Minibinder substitutions against a phosphoglycerate mutase family protein

The target is a phosphoglycerate mutase family protein from Micavibrio aeruginosavorus.

Target sequence: MLFFIRHGQTDANLNRLNAGGEWDVPLNETGMAQARAFNETNREFIEQVDTVFVSPMTRAQQTAELILKGHSKPVEVVEGLREWHLGEWSGTKWDEVGDYFTDRLNPPGGETMAAFEKRTIDNLKYAAGQHAGRVLVVAHGGLWYVYAALAKHKKLLIDNCQSEEICRLKLNEVVL

Starting 64-residue minibinder: MKKITLEEFRRIVVENFKDYYEDEEELAEYVKNSPDLQSHYAYAVEKGMTEEEFDRYFRRVKGR

Predicted starting complex, target first:
Amino acid sequence: MLFFIRHGQTDANLNRLNAGGEWDVPLNETGMAQARAFNETNREFIEQVDTVFVSPMTRAQQTAELILKGHSKPVEVVEGLREWHLGEWSGTKWDEVGDYFTDRLNPPGGETMAAFEKRTIDNLKYAAGQHAGRVLVVAHGGLWYVYAALAKHKKLLIDNCQSEEICRLKLNEVVL
Amino acid sequence: MKKITLEEFRRIVVENFKDYYEDEEELAEYVKNSPDLQSHYAYAVEKGMTEEEFDRYFRRVKGR
């Protein structure tokens, strides 16, 4: 089985700012508390995890460290699990850009949506292919949104430090 | 102008995501329990948004 966790809250989330793949903001106190609570309330789930793949960004690494505390799990940092490179959108308010997903807008100086979509799917397929057992991916809201939309997953929404299952069959059927 | 109510907020969020959930009751329960979505409601109230203003705002931020 394959699971995805969105990193805990950061001050960029709290202040409605686009952090993306450029701003390496850490978890705030709420985000650290979320990750600790996940560790405390999901002990059996964590015990059944065989391997973990994590985004290189500080907020994802802190989340993985806190949720896995007291457990010995293999962890691999995967560069391609980094959040979307938002270029000139970095540091802007969430509502300062258009409906970019619907209108397929590309951030100036950043990564095109098509490139981000391909990178997301390729790296989720990579993680899924490394182990047949329970795989955990710790990454970002942008990657979840891309997967869920392209795979027609039943849950498009994911909160900070929320876990959701990735359907391996639907993931493998995504063709870009 | 009438400020957005909690019920109007929930309806707008459900309308934006209903095609991505198996049934509307599952989505409605998620919206009630999501701290991140509830923060959008708190923000909308703070800014004094109408239902129409929130609908426009939420479309721009729903992937976050």

The site on the target includes a loop from H153 to N160, a partly helical stretch from W94 to T102, and R6, R16, N18, Y145 and Q162. The structures are models, and every effect on binding comes from a computed assessment of the interface rather than an experiment. Substitutions are always in the binder, and each variant is made from the best design so far, called the template.

The first variant combines F17N, Y20L and R60G. In the template, F17 rests against target L156 and L157, Y20 against L156, and R60 hydrogen-bonds to the backbone of target D95. This variant is predicted to be a far weaker binder. It has no reliable placement on the target, perhaps because it loses two aromatic rings and a hydrogen bond together.

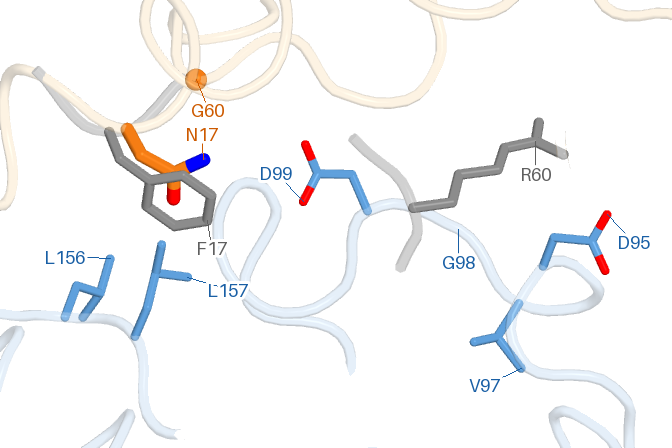
R60G and F17N on the template's pose, with old side chains gray, new ones orange, and target residues including D95, G98, L156 and L157 blue. Dashes in these pictures mark polar contacts in a single prediction; the discussion ignores those that don't recur across predictions.

Next come Y21E, D36Y and G63W. Y21 lies against target K154 and K155, D36 forms a salt bridge with target R6, and G63 grazes target Y145. In the prediction, this mutant looks like a step backward. Its position is uncertain, though tyrosine may be too bulky for the polar surroundings of position 36.

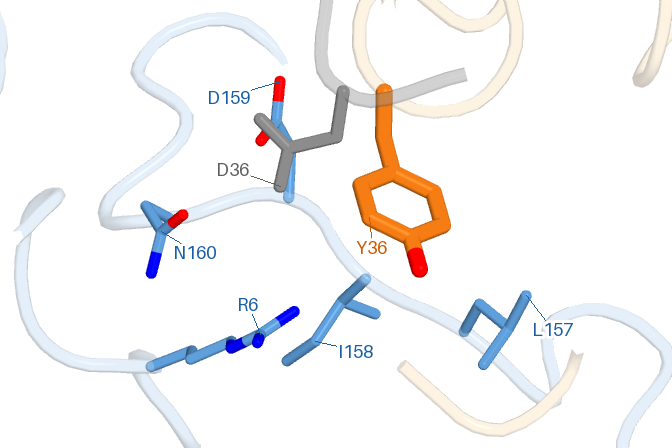
D36Y near target R6, D159 and N160.

E26Q, K62Q and G63E alter peripheral residues: E26 has no steady contact, K62 brushes target D99 and T102, and G63 brushes Y145. The binder bearing them underperforms the template by a large computed margin. No dependable complex emerges, and the faint original contacts do not explain the loss.

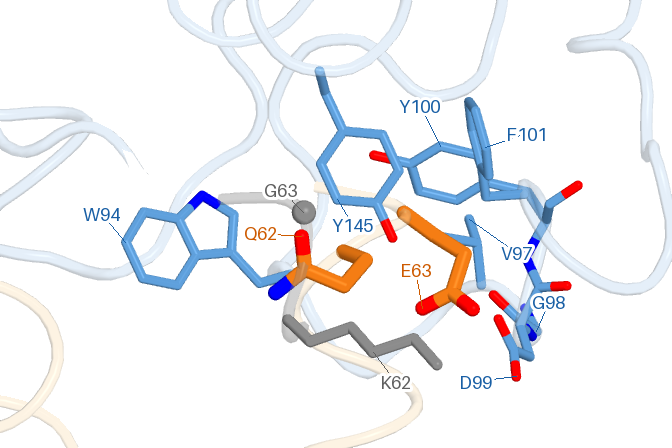
K62Q and G63E on the template's pose, near target D99, F101 and Y145.

D36K, Y57S and R64E replace the partner of target R6, a tyrosine hydrogen-bonded to target R16, and the terminal arginine lying against target W94 and Y100. The variant is expected to associate much less readily than the template. Its binding mode is unresolved, and the two charge reversals plausibly disrupt the polar contacts.

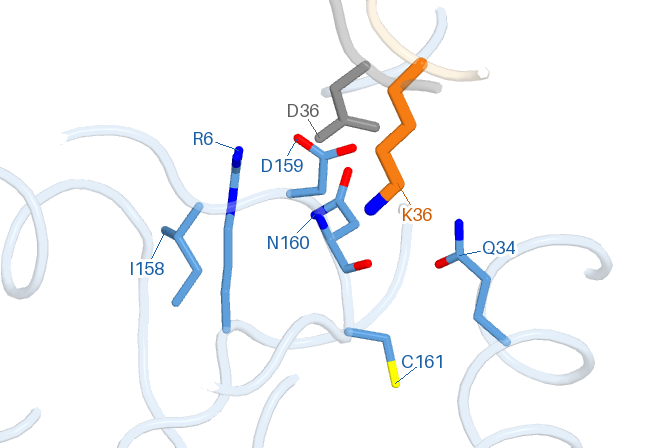
D36K on the template's pose, near target R6, D159 and N160.

Another variant carries Y21W, E22D and G63F. Beforehand, Y21 touches target K154 and K155, E22 touches K154, and G63 scarcely reaches target Y145. It is predicted to be a stronger binder and becomes the template. F63, in the C-terminal loop, settles against target Y145 and L156. W21 keeps both lysine contacts and adds a hydrogen bond to the K154 backbone, while D22 has no steady partner. Binder E26 gains a salt bridge to K154, although F17 loses its leucine contacts. Covering a hydrophobic patch with phenylalanine may help, but the three substitutions cannot be separated.

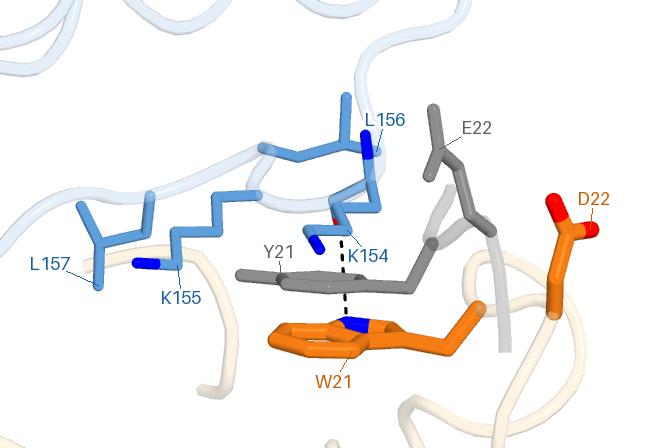
Y21W and E22D beside target K154 to L157.

Y20L, P35E and F63A follow. Y20 contacts target K154 and L156, P35 skims target D159, and F63 covers target Y145 and L156. As modelled, the mutant looks like a large step backward. It finds no convincing position, possibly because two rings around L156 give way to smaller side chains.

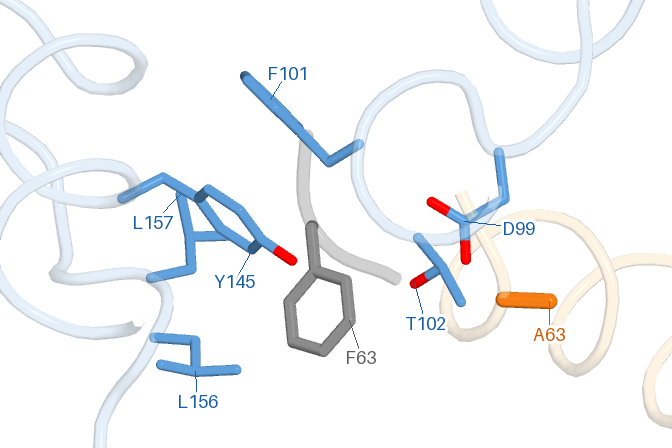
F63A on the template's pose, near target F101, Y145 and L156.

D36N, R60T and R64K change three charged residues. D36 pairs with target R6 but sits near the like-charged target D159, R60 bonds to the target D95 backbone, and R64 hydrogen-bonds to target R6, W94, G98 and Y100. The binder bearing these is predicted to underperform the template badly. Its geometry is unsettled, and threonine and lysine probably cannot reproduce the arginines' hydrogen bonding.

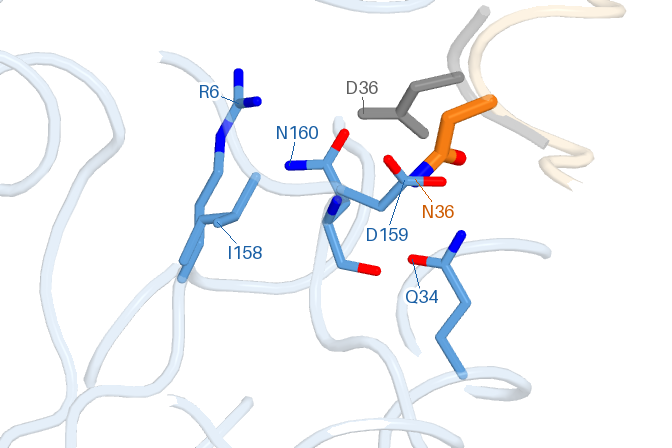
D36N on the template's pose, near target R6, D159 and N160.

The next set is W21Y, D36N and H40D. W21 lies along target K154 and K155, D36 sits by target R6 and D159, and H40 hydrogen-bonds to target R16 and touches W94. This variant is expected to associate more readily, and all three substitutions pass into the template. In helix 3, D40 forms a salt bridge with R16, while N36 gives up the R6 bridge, keeps its backbone bond to D159 and hydrogen-bonds to target N160. The restored Y21 bonds to the backbone of target L157, and binder F17 regains both leucines. A new charge pair and less repulsion from D159 may both contribute, though neither is tested alone.

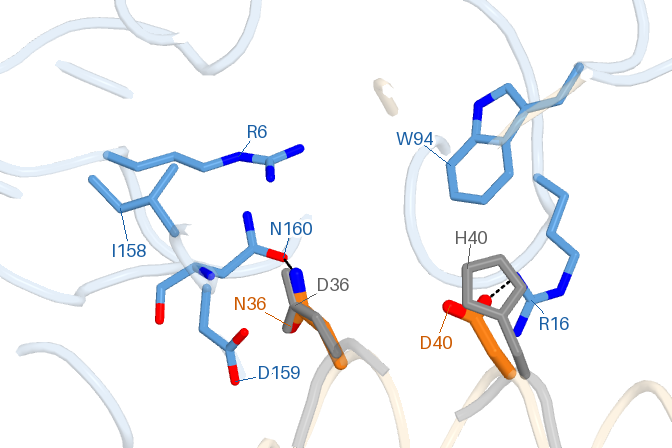
D36N and H40D among target R6, R16, W94, D159 and N160.

D19A, D40A and R64K affect a glancing contact with target K154, the bridge to target R16, and the arginine bonded to target R6, N18, W94 and Y100. The result is predicted to be a much weaker binder than the template. No clear binding mode appears, conceivably because two polar anchors weaken at once.

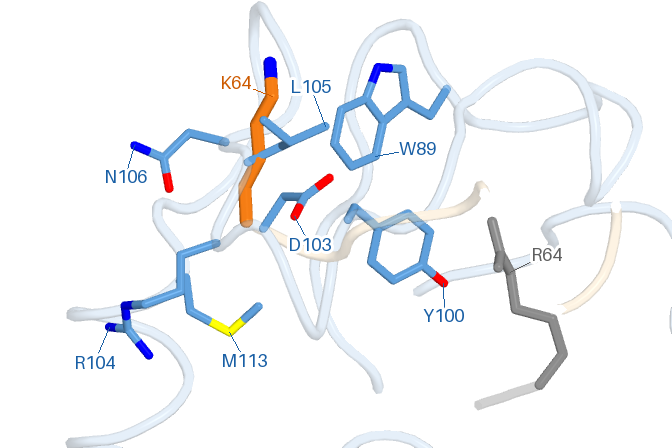
R64K on the template's pose, with target W89, Y100 and D103.

L27D, Y30M and R60K come next. In helix 2, L27 just reaches target L157, while Y30 lies against it and hydrogen-bonds to target D159 and Q162. R60 holds the target D95 backbone. By the calculation, this mutant looks like a major setback. Its placement is doubtful; methionine lacks the tyrosine hydroxyl, and a carboxylate may sit poorly beside leucine.

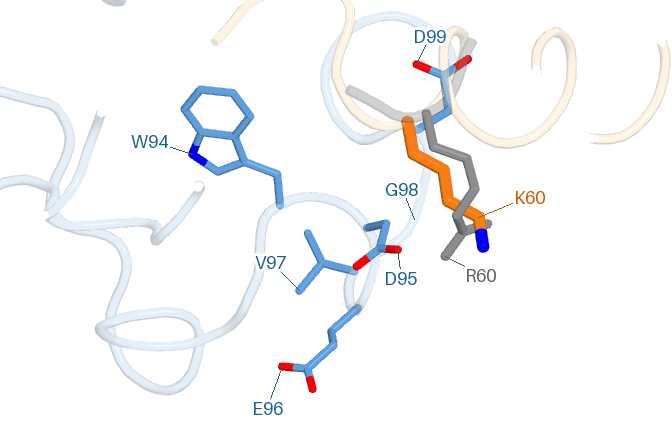
R60K beside target W94 to D99.

F17A, N36D and S39E replace a ring against target L156 and L157, an amide bonded to target N160, and a serine bonded to target R16. The binder bearing them underperforms the template in the prediction. A17 touches only L157, D36 again puts negative charge beside target D159, and E39 trades its side-chain bond to R16 for one to target Q9. Reduced packing and renewed repulsion are plausible costs.

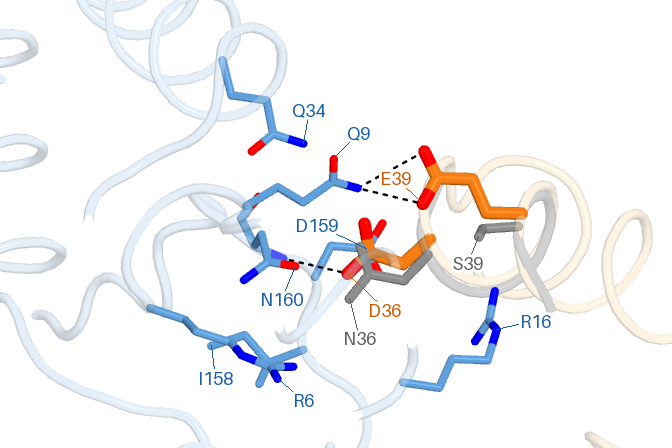
N36D and S39E near target Q9, R16, D159 and N160.

With N36Q, K62Y and F63A, the affected contacts are those of N36 with target D159 and N160, K62 faintly with D99, T102 and Y145, and F63 with target F101, Y145 and L156. The variant is expected to associate far less readily. It cannot be placed with confidence, and alanine probably leaves the hydrophobic patch uncovered.

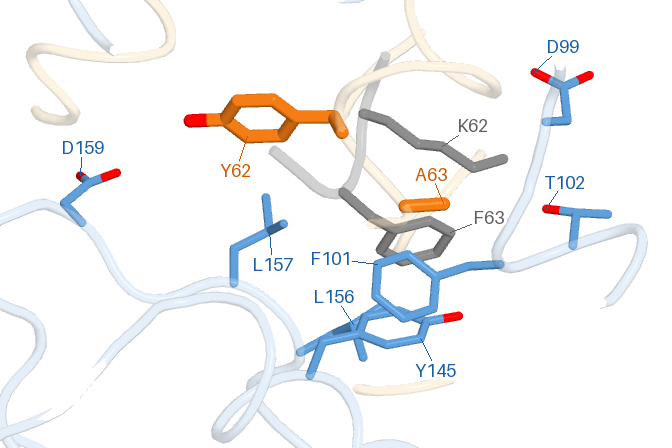
F63A and K62Y near target F101, T102, Y145 and L156.

Y43K, R59H and R64Y change a ring against target R16, a light contact with target D99, and the arginine against target W94 and Y100. This variant is modelled as a far weaker binder. No trustworthy arrangement results; lysine may repel R16, and tyrosine is unlikely to replace the arginine's hydrogen bonds.

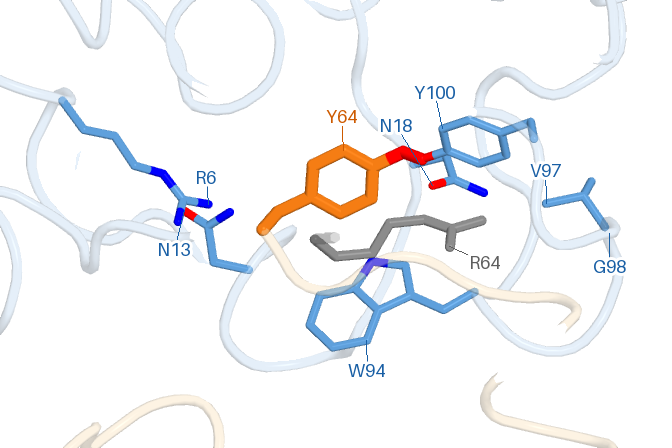
R64Y among target R6, N18, W94 and Y100.

N36D and S39E return, now with F63G. In the template, N36 bonds to target N160, S39 to target R16, and F63 covers target F101, Y145 and L156. Computationally, the mutant looks like a large step backward. D36 bridges to target R6 but lies near D159, E39 bonds to target Q9, and G63 hardly meets the patch. The same pair costs less alongside F17A, suggesting that F63 matters more than F17.

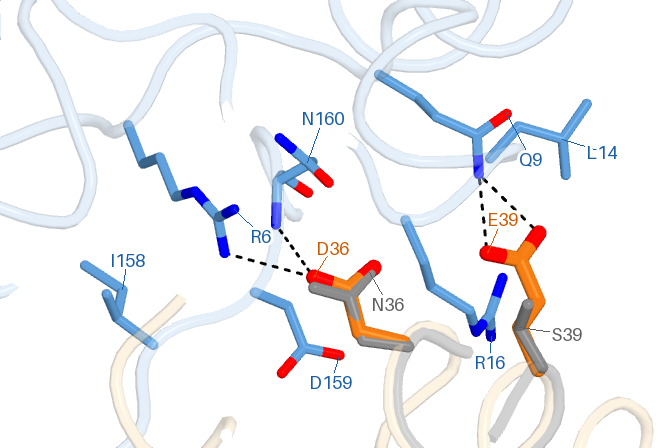
N36D and S39E near target R6, Q9, R16 and D159.

Y20F, N36D and F63A alter residues resting on target L156, on target D159, and on the patch around target Y145, respectively. The binder bearing them is predicted to fall far short of the template. Its pose is uncertain, but the loss fits the other variants that remove the F63 ring.

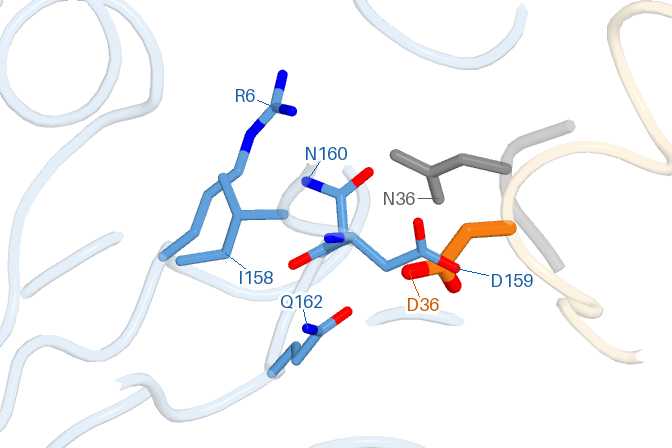
N36D on the template's pose, near target R6, D159 and N160.

E26Q, S39D and K62D act on a salt bridge with target K155, hydrogen bonds with target R16, and a marginal contact with target D99. The variant is expected to associate much less readily. No well-defined complex forms in the model, possibly because the bridge is lost and D62 brings like charge toward D99.

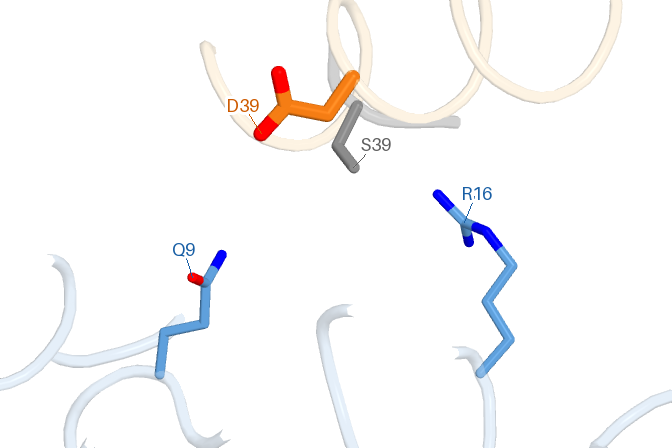
S39D on the template's pose, near target Q9 and R16.

E26F, S39R and R64K replace the partners of target K155, of target R16, and of target W94 and Y100. This variant is predicted to be a far weaker binder. Its orientation remains unclear, but R39 may repel R16, and lysine lacks the flat guanidinium group that suits aromatic neighbours.

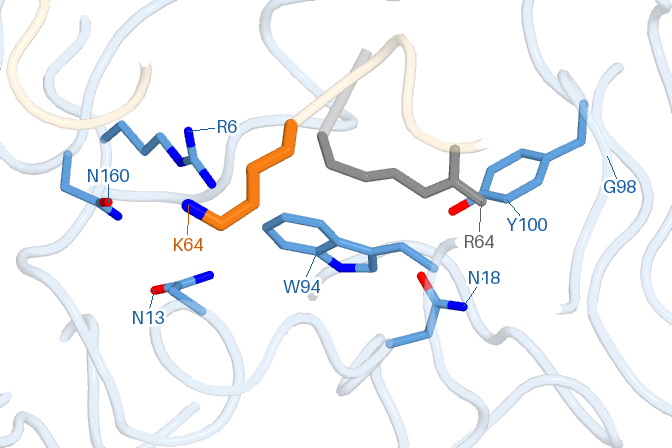
R64K among target R6, N18, W94 and Y100.

The best design is the template produced by W21Y, D36N and H40D. It differs from the start by E22D, D36N, H40D and G63F, has a confidently modelled interface, and is predicted to bind far better.

Final sequence: MKKITLEEFRRIVVENFKDYYDDEEELAEYVKNSPNLQSDYAYAVEKGMTEEEFDRYFRRVKFR

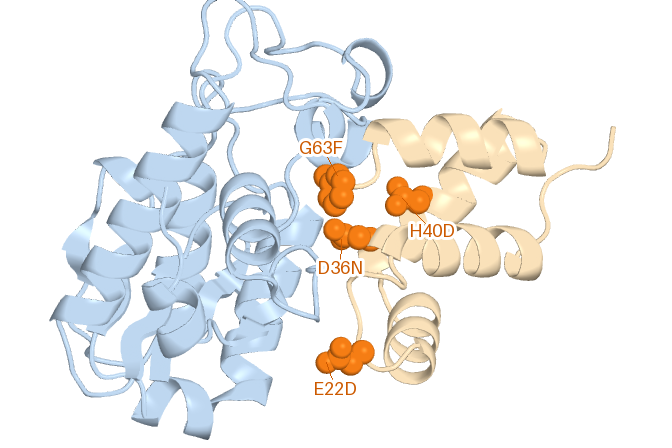
The final complex, with the target pale blue, the binder pale orange, and side chains that differ from the start as orange spheres.

The predictions favor aromatic cover for the target's hydrophobic surfaces: binder F63 against target F101, Y145 and L156, and binder F17, Y20, Y21 and Y30 along target L156 and L157. They favor acids at binder positions 22, 26 and 40, facing target K154, K155 and R16, with a small polar S39 and the Y43 ring also meeting R16. Beside target D159, they lean toward neutral hydrogen-bonding residues, namely Y30, S34 and N36. Binder R60 and R64 supply hydrogen bonds along target W94 to Y100, supported by packing from binder Y57 and V61.

The predictions disfavor shrinking F63, replacing either arginine even with lysine, putting a charge at position 39, and returning an acid to position 36. Because every variant changes three residues together, each of these preferences is an inference from combinations.